The surface covered by the binder lay across helices and neighbouring loops of a DUF2218 domain-containing protein from Corynebacterium. It was rich in arginine and lysine, with a few polar and nonpolar side chains among them. The binder was a helical miniprotein of 66 residues. All structures and effects on binding described here were computed, and none was tested by experiment.

Target sequence: MTTESTAHVITDRPGRYGKQLTSHLGRRLQSSWDAEAEHGQITFGGEEFSGGLVGEVTLTAAEGTLLLELTTEEQHVEQIESVVGRHLVGFGKKDELNVSFERSNGTAGTSYTAADAPGPKPREER

Starting binder sequence: SNEEFLRKFFEYYSEGEVNEIVEEAIEKGLITEEEVEATDFNYEKLFEKYLPDYAYEKYGAEILAQ

Predicted complex (target, then binder):
């Protein structure tokens, strides 16, 4: 069953984060970013290294916001939300980004803040 | 050398911490957002090309002490 999940990420630098996310995930996934249109996409094509996730993410930079639109199967939506959201809040710690997903199927989307970024394990803590 | 130092630097700092270091460098005028984007946010390439001395001088003692 296909579902959609949408997040509006409030930031003064939406094009920066749109390009940053597509560049980062594009190292292993098919992606594109059109700097003139400030629009891009990331395709999860069932690759083994990503746990077999299948879906499409589009990114649109607009005034003061980065629009994220996920189209995927219900069983994949939470994990794709996590990949996208955790990376963005990790990139955007200085801007204190918040990513909250809303799903078309009526189930609750996931939300991410700086506290949810992949935790650094600093080796210098000694 | 720089190559060995940068390898340890990227092992020591998380991706988020390196991103904050890059943001600081932009704020200080050591690099521009356009230069960062030109590397497609490949921070290993960015530091090798634009910031090798900055990274070594500012963080070298801490990283090499590990």
């Amino acid at each position: 069953m296909t579902t959609e999940s949408t997040a509006h990420v409030i930031t003064d630098r939406p094009g920066r984060y749109g390009k940053q996310l597509t560049s980062h995930l594009g190292r292993r996934l098919q992606s594109s970013w059109d700097a003139e249109a400030e629009h891009g996409q990331i395709t999860f094509g069932g690759e083994e290294f990503s746990g077999g996730l299948v879906g499409e993410v589009t990114l649109t930079a607009a005034e003061g916001t980065l629009l994220l639109e996920l189209t995927t199967e219900e069983q994949h939506v939470e994990q794709i939300e996590s990949v996208v959201g955790r990376h963005l809040v990790g990139f955007g710690k200085k801007d204190e980004l918040n990513v909250s997903f809303e799903r078309s199927n009526g189930t609750a989307g996931t939300s991410y803040t700086a506290a949810d970024a992949p935790g650094p394990k600093p080796r210098e803590e000694r | 050398s720089n190559e060995e130092f940068l390898r340890k630097f990227f092992e020591y700092y998380s991706e988020g911490e390196v991103n904050e270091i890059v943001e600081e460098a932009i704020e200080k005028g050591l690099i521009t957002e356009e230069e960062v984007e030109a590397t497609d946010f490949n921070y290993e390439k960015l530091f090798e090309k634009y910031l090798p001395d900055y990274a070594y001088e500012k963080y070298g003692a801490e990283i090499l002490a590990q």

In the starting model, the binder's second helix ran past the target's H24, Q20 and F91 toward R13, R16 and K94. Its third helix and the following loop lay near the target's K19, while the end of its first helix approached the target's C-terminal tail. A script chose the swaps, which always denote binder residues. Each variant was built on and compared with the current lead, the best design up to that point.

## Y12W+E23Q

For Y12W+E23Q, predicted binding to the target was lower. The binder's Y12 had rested against the target's R123, while E23 had formed salt bridges with the target's R13 and R16 and lain against K94. The variant could not be placed reliably on the target, leaving its contacts unknown. Glutamine keeps the shape of glutamate without its charge, a plausible cost beside arginines, but the bulkier tryptophan may also have contributed. The starting design remained the current lead.

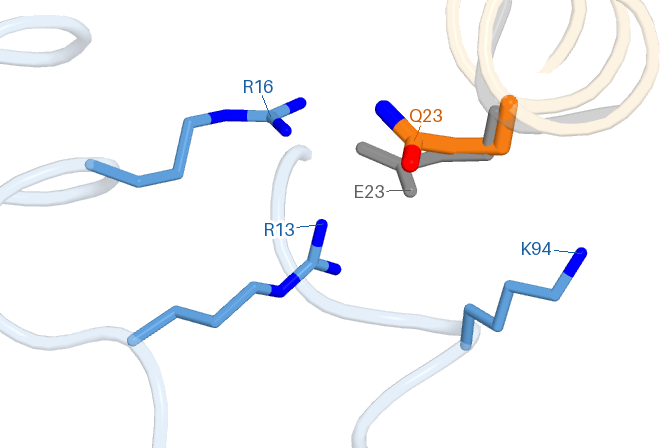
E23Q, overlaid on the earlier design's pose, is shown near R13, R16 and K94, with the old side chain gray, the new one orange and target residues blue. These views use one predicted model apiece and draw its polar contacts as dashes; the discussion ignores those that don't recur across predictions.

## E23W+E27W

Against the target, the E23W+E27W form was predicted to perform worse than the current lead. Both binder glutamates had faced positive charge from the second helix, E23 pairing with the target's R13 and R16, and E27 with its K94. No dependable binding arrangement emerged. Tryptophan can stack against basic side chains but cannot form salt bridges, so lost charge or added bulk could have been responsible.

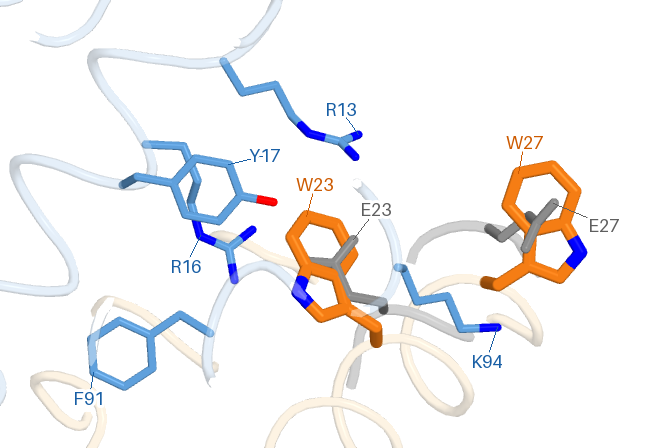
E23W+E27W is shown with the target's R13, R16, Y17, F91 and K94.

## E11F+E15Q

Carrying E11F+E15Q, the binder formed a modelled interaction weaker than that of the current lead. Its E11, in the first helix, had made no lasting contact, whereas E15, at the start of the second, had hydrogen-bonded to the target's H24. The variant's position on the target was uncertain. Glutamine can still form hydrogen bonds, so the removal of negative charge near a basic surface was one possible cause, although the swaps could not be judged separately.

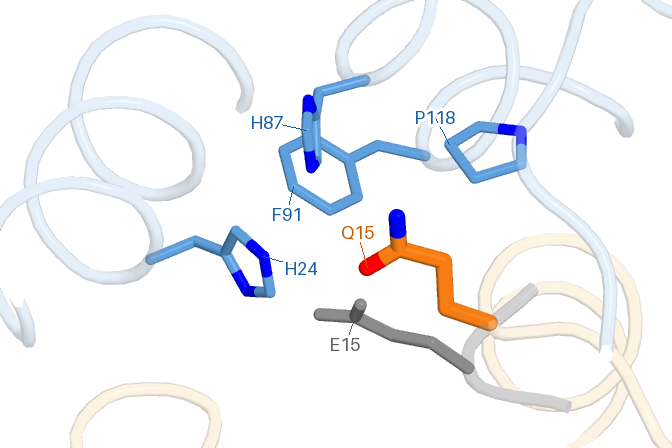
E15Q is shown beside the target's H24, H87, F91 and P118.

## E20H+E23R

When the binder was modified through E20H+E23R, its predicted affinity fell. In the second helix, E20 had lain against the target's K93, and E23 had paired with the target's R13 and R16. The modelling did not settle on a complex. An arginine at position 23 would face like charges, making repulsion a reasonable inference, with the histidine's share unknown.

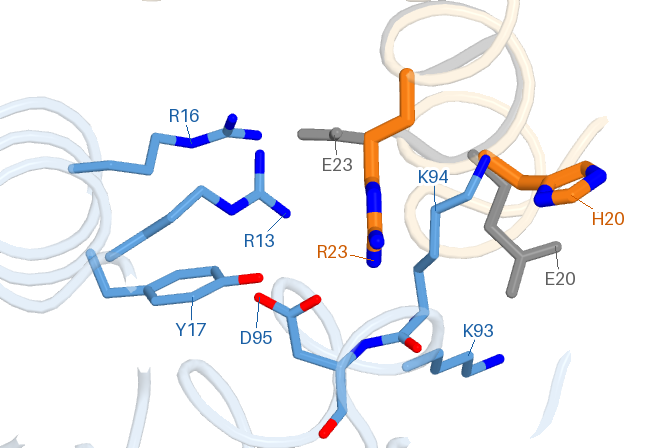
E20H+E23R, overlaid on the earlier design's pose, is shown near the target's R13, R16, K93 and K94.

## E20W+E23D+E27D

For E20W+E23D+E27D, computed binding was lower. The binder's original glutamates had met the target's K93 from position 20, R13 and R16 from position 23, and K94 from position 27. No trustworthy pose was obtained. Aspartate preserves the charge but is one carbon shorter and less favourable in a helix. Reach or helix stability may therefore have mattered, unless the tryptophan at position 20 was itself the obstacle.

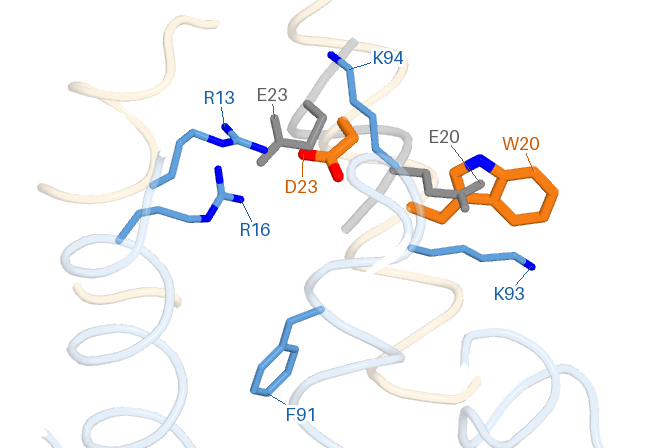
The E20W and E23D swaps are shown with the target's R13, R16, F91, K93 and K94.

## S14A+N19E

The S14A+N19E form was expected to perform worse against the target than the current lead. The binder's S14, in the loop after the first helix, had touched the target's P120. Its N19, in the second helix, had hydrogen-bonded to the target's Q20 and to the backbone of F91, while also resting against F91. The new contacts could not be established. A charged glutamate side chain cannot donate hydrogen bonds as an amide does, which may have mattered here, though the loss of the serine hydroxyl was an equally open explanation.

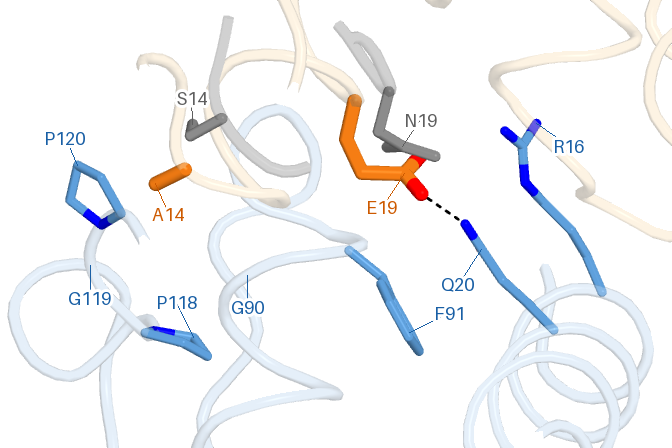
S14A+N19E is shown with the target's R16, Q20, F91 and P120.

## D40L

Carrying D40L, the binder made a predicted interaction weaker than that of the current lead. D40 sat in the loop between the binder's third and fourth helices and had only grazed the target's K19 and S23. With leucine there, no reliable pose was found. Such light contact did not explain the result, although an aspartate could have helped by shaping the loop or offsetting nearby positive charge.

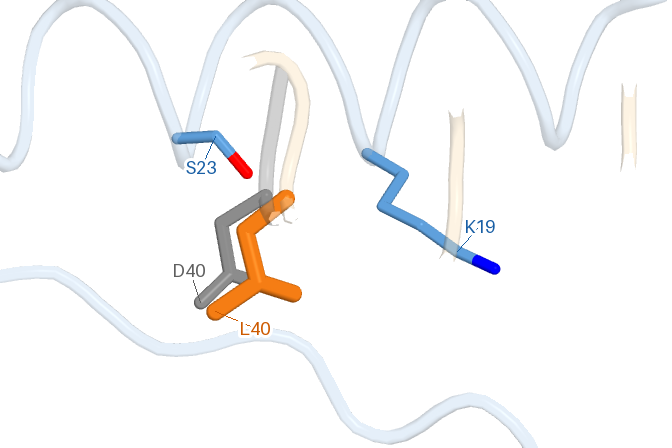
D40L is shown next to the target's K19 and S23.

## N19D+F41G

With N19D+F41G introduced, modelled affinity fell. The binder's N19 had hydrogen-bonded to the target's Q20 and F91 backbone. Its loop residue F41 had lain across the target's R16, K19 and Q20, with a backbone hydrogen bond to R27. How the variant would sit was unresolved. Aspartate lacks the amide donor, and glycine removes the whole ring while loosening the loop, so either swap might have sufficed.

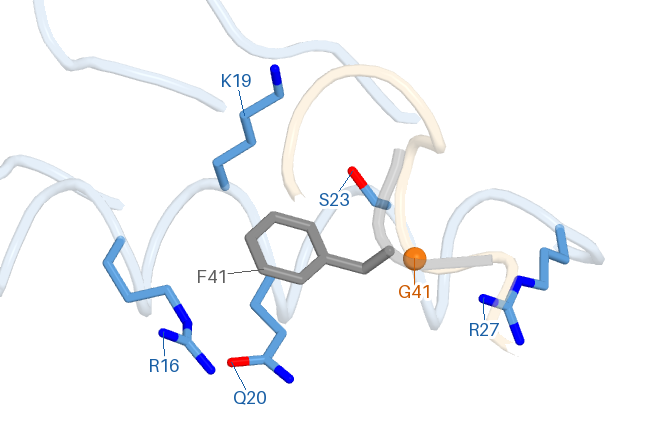
F41G, overlaid on the earlier design's pose, is shown with the target's R16, K19, Q20, S23 and R27.

## E23T+Y43V

For E23T+Y43V, expected binding was lower. The binder's E23 had engaged the target's R13 and R16, and Y43, in the fourth helix, had hydrogen-bonded to the target's Q20. No convincing complex was modelled. Threonine carries no charge and valine no hydroxyl, and both branch close to the backbone, which helices tolerate poorly. The cause could thus have lain in the interface or in the fold.

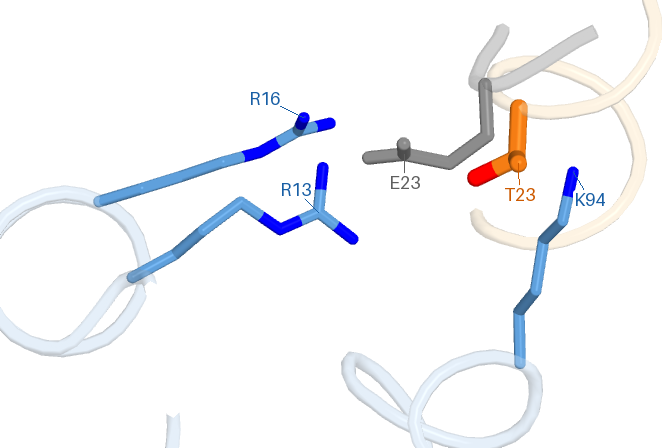
E23T is shown facing the target's R13, R16 and K94.

## F41M

Against the target, the F41M form was predicted to fare worse than the current lead. The binder's phenylalanine had covered the target's R16, K19 and Q20, whereas the methionine variant had no well-defined pose. Because this swap stood alone, it suggested that hydrophobicity was insufficient at position 41. A flat, rigid ring probably suited the long stems of these target side chains better than a flexible chain did.

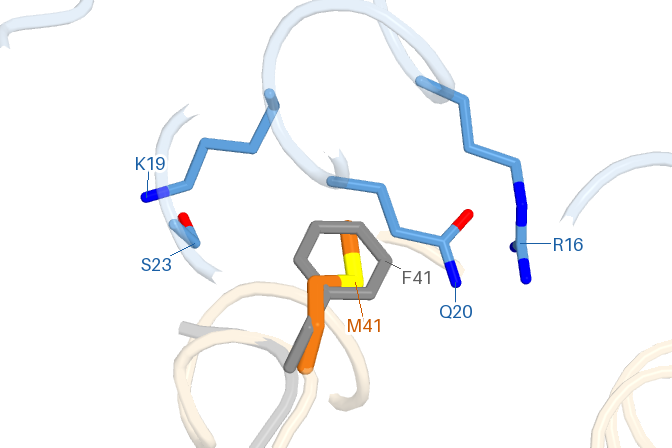
F41M is shown against the target's R16, K19, Q20 and S23.

## E11W+F41Y

Carrying E11W+F41Y, the binder formed a computed interaction weaker than that of the current lead. Its E11 had lacked a persistent partner, while F41 had rested on the target's R16, K19 and Q20. The variant's placement was again uncertain. Tyrosine retains the ring, so its hydroxyl may have been hard to accommodate, or the large residue at position 11 may have been responsible. The starting design was still the current lead.

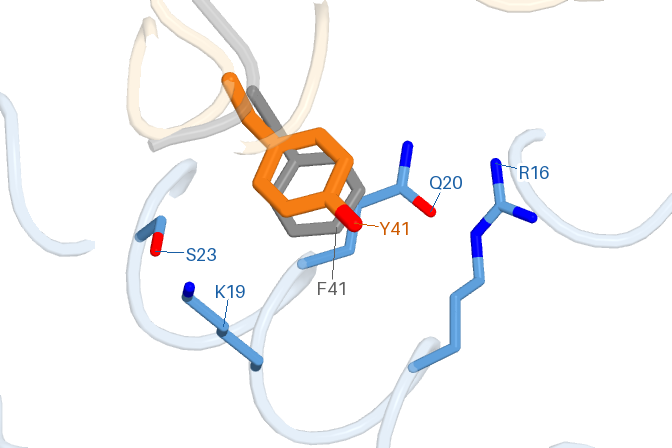
F41Y is shown with the target's R16, K19, Q20 and S23.

## P52A

When the binder was modified through P52A, its predicted affinity rose. Neither proline nor alanine at this position in the fourth helix made sustained contact with the target. Elsewhere, the backbone of the binder's Y12 gained a hydrogen bond to the target's R126. Proline interrupts helical hydrogen bonding and alanine favours it, so the benefit may have come indirectly through the binder's fold. This variant became the current lead.

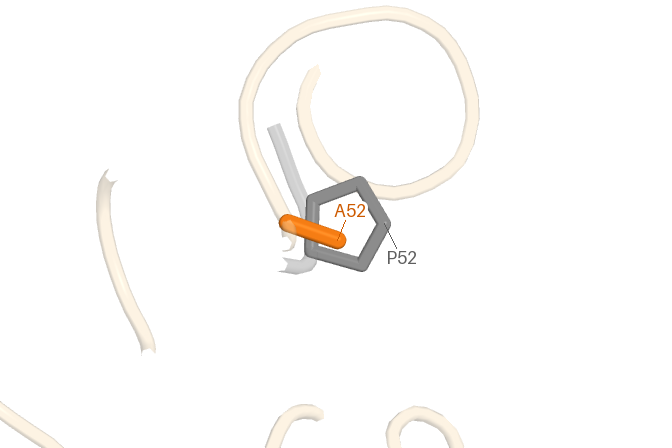
P52A is shown with no target residue close enough to be drawn.

## E37D

For E37D, modelled binding was higher. In the binder's third helix, E37 had lain against the target's K19 and hydrogen-bonded to it through the backbone. D37 kept these contacts and added a salt bridge to the same lysine. The shorter side chain apparently placed its carboxylate closer to the lysine's charge in this design. E37D was carried forward alongside P52A.

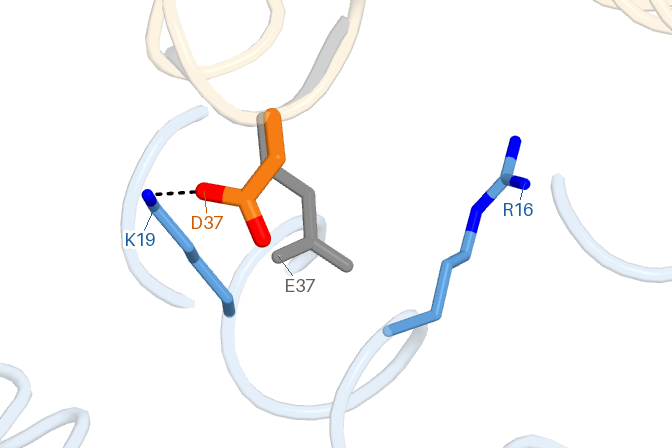
E37D is shown beside the target's R16 and K19.

## S14N

The S14N form was predicted to perform far worse than the current lead. The binder's S14 had only brushed the target's P120 and K121. N14 formed a hydrogen bond to the backbone of the target's G119, and the binder's N19 gained one to the target's R16. These added contacts did not account for the large decline. The short loop may have depended on serine's size and hydroxyl for its shape, and serine was retained.

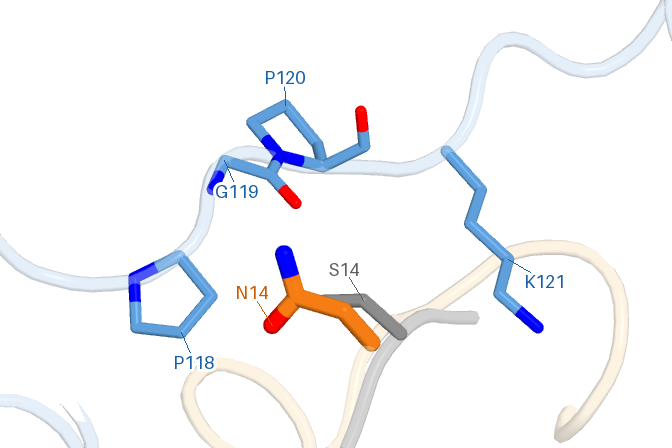
S14N is shown along the target's P118, G119, P120 and K121.

## N19L

Carrying N19L, the binder made a predicted interaction far weaker than that of the current lead. Its N19 had hydrogen-bonded to the target's Q20 and F91 backbone, and the leucine variant could not be positioned with any certainty. Leucine is similar in size but cannot form side-chain hydrogen bonds. Together with the earlier variants containing N19E and N19D, this pointed to a need for the neutral amide, which can both donate and accept them.

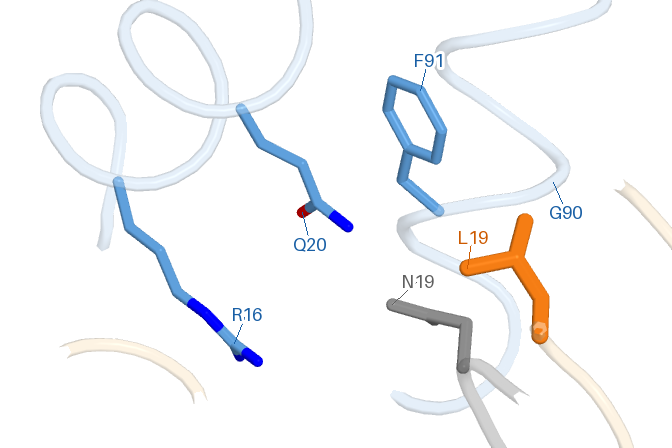
N19L is shown among the target's R16, Q20, G90 and F91.

## G16F+E20F

With G16F+E20F introduced into the second helix, computed affinity rose. The binder's G16 had made no stable contact, but F16 nestled against the target's H87, G90, F91 and P118. At position 20, a salt bridge to the target's K93 gave way to phenylalanine resting against K94. The binder also gained hydrogen bonds from its Y13 backbone to the target's K121 and from D40 to the target's S23, and its N19 again lay against the target's F91.

Filling a vacant, largely nonpolar patch with F16 was the likeliest source of the gain, although neither swap was tested alone. Both entered the current lead.

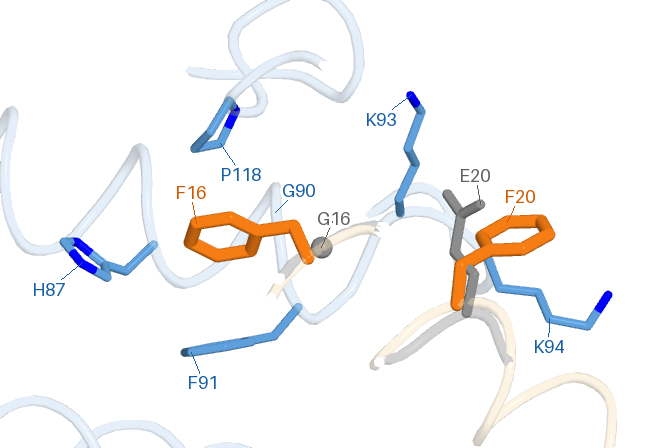
G16F+E20F is shown with the target's H87, G90, F91, K93, K94 and P118.

## S14N+F16Y

For S14N+F16Y, predicted binding was far lower. The binder's Y16 kept the phenylalanine's contacts and added a hydrogen bond to the target's H87. Position 14 shifted from the target's K121 to P120, and the binder's E11 and Y13 lost their backbone hydrogen bonds to K121, while its E33 came to rest against the target's R13. Since S14N alone had already caused a large decline, it may have done so again, and the value of tyrosine at position 16 remained unknown. Neither swap was kept.

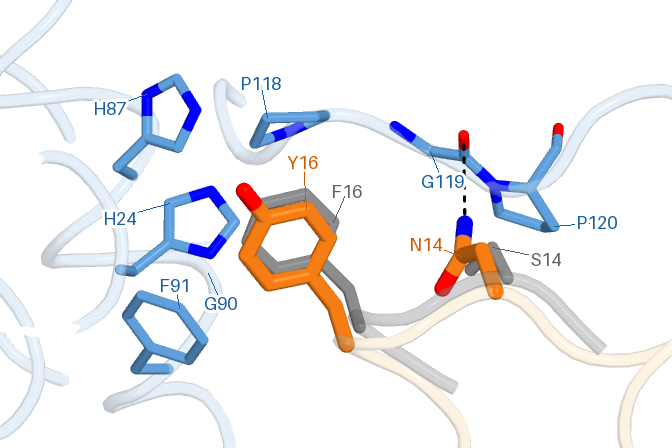
S14N+F16Y is shown with the target's H87, G90, F91, P118, G119 and P120.

## F20E+E34K+D37E

Against the target, the F20E+E34K+D37E form was predicted to perform better than the current lead. Restoring the binder's E20 moved that contact from the target's K94 to K93. The restored E37 kept its packing and backbone hydrogen bond with the target's K19 but lost the salt bridge, and the binder's D40 lost its hydrogen bond to the target's S23. Position 34, in the third helix, had no regular target contact before or after.

The contacts did not explain the gain. K34 might have eased repulsion within a very acidic helix, but no swap could be credited individually. All three were kept, showing that F20 and D37 were dispensable in this combination.

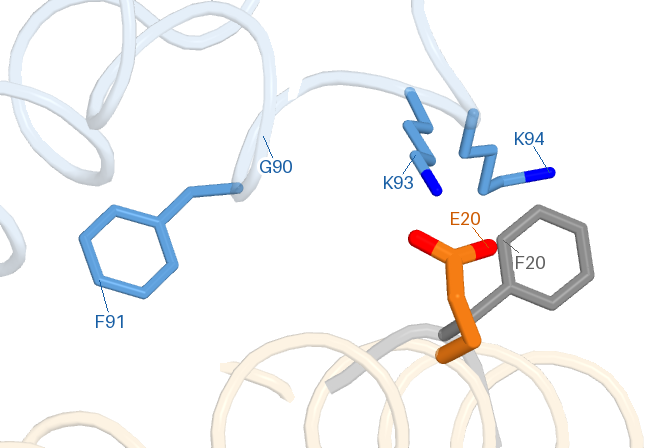
F20E is shown near the target's G90, F91, K93 and K94.

## The resulting design and its target

This last variant was the best overall. It differed from the start only by G16F+E34K+P52A, yet its predicted binding was far better and its interface was modelled with confidence.

Final binder sequence: SNEEFLRKFFEYYSEFEVNEIVEEAIEKGLITEKEVEATDFNYEKLFEKYLADYAYEKYGAEILAQ

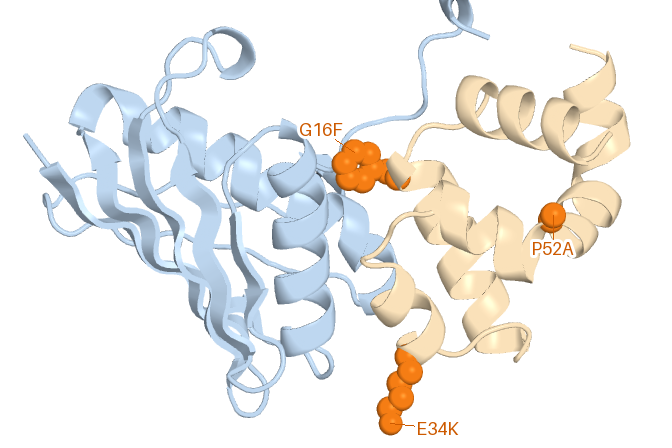
The final complex is shown with the target pale blue, the binder pale orange and the side chains that differ from the start as orange spheres.

The predictions favoured a binder with aromatic and amide contacts surrounded by acidic ones. At binder position 16, phenylalanine covered the target's H87, G90, F91 and P118. Position 19 called for asparagine, hydrogen-bonded to the target's R16, Q20 and F91 backbone, and position 41 for phenylalanine across the target's R16, K19 and Q20, with the binder's Y43 also bonding to Q20.

Around these, the binder's E23 paired with the target's R13 and R16, E33 with R13, E27 with K94, E15 with R27 and D40 with K19. Every variant that replaced E23 fared worse, though always with other swaps present. Positions 20 and 37 were more permissive. Serine was preferred at binder position 14, near where the backbones of F10 and E11 held the target's K121, and alanine was preferred to proline at position 52, away from the interface.

The clearest swaps to avoid were S14N and N19L, followed by D40L and F41M. More tentatively, the predictions argued against removing or shortening the glutamates that faced the target's basic side chains at binder positions 23 and 27.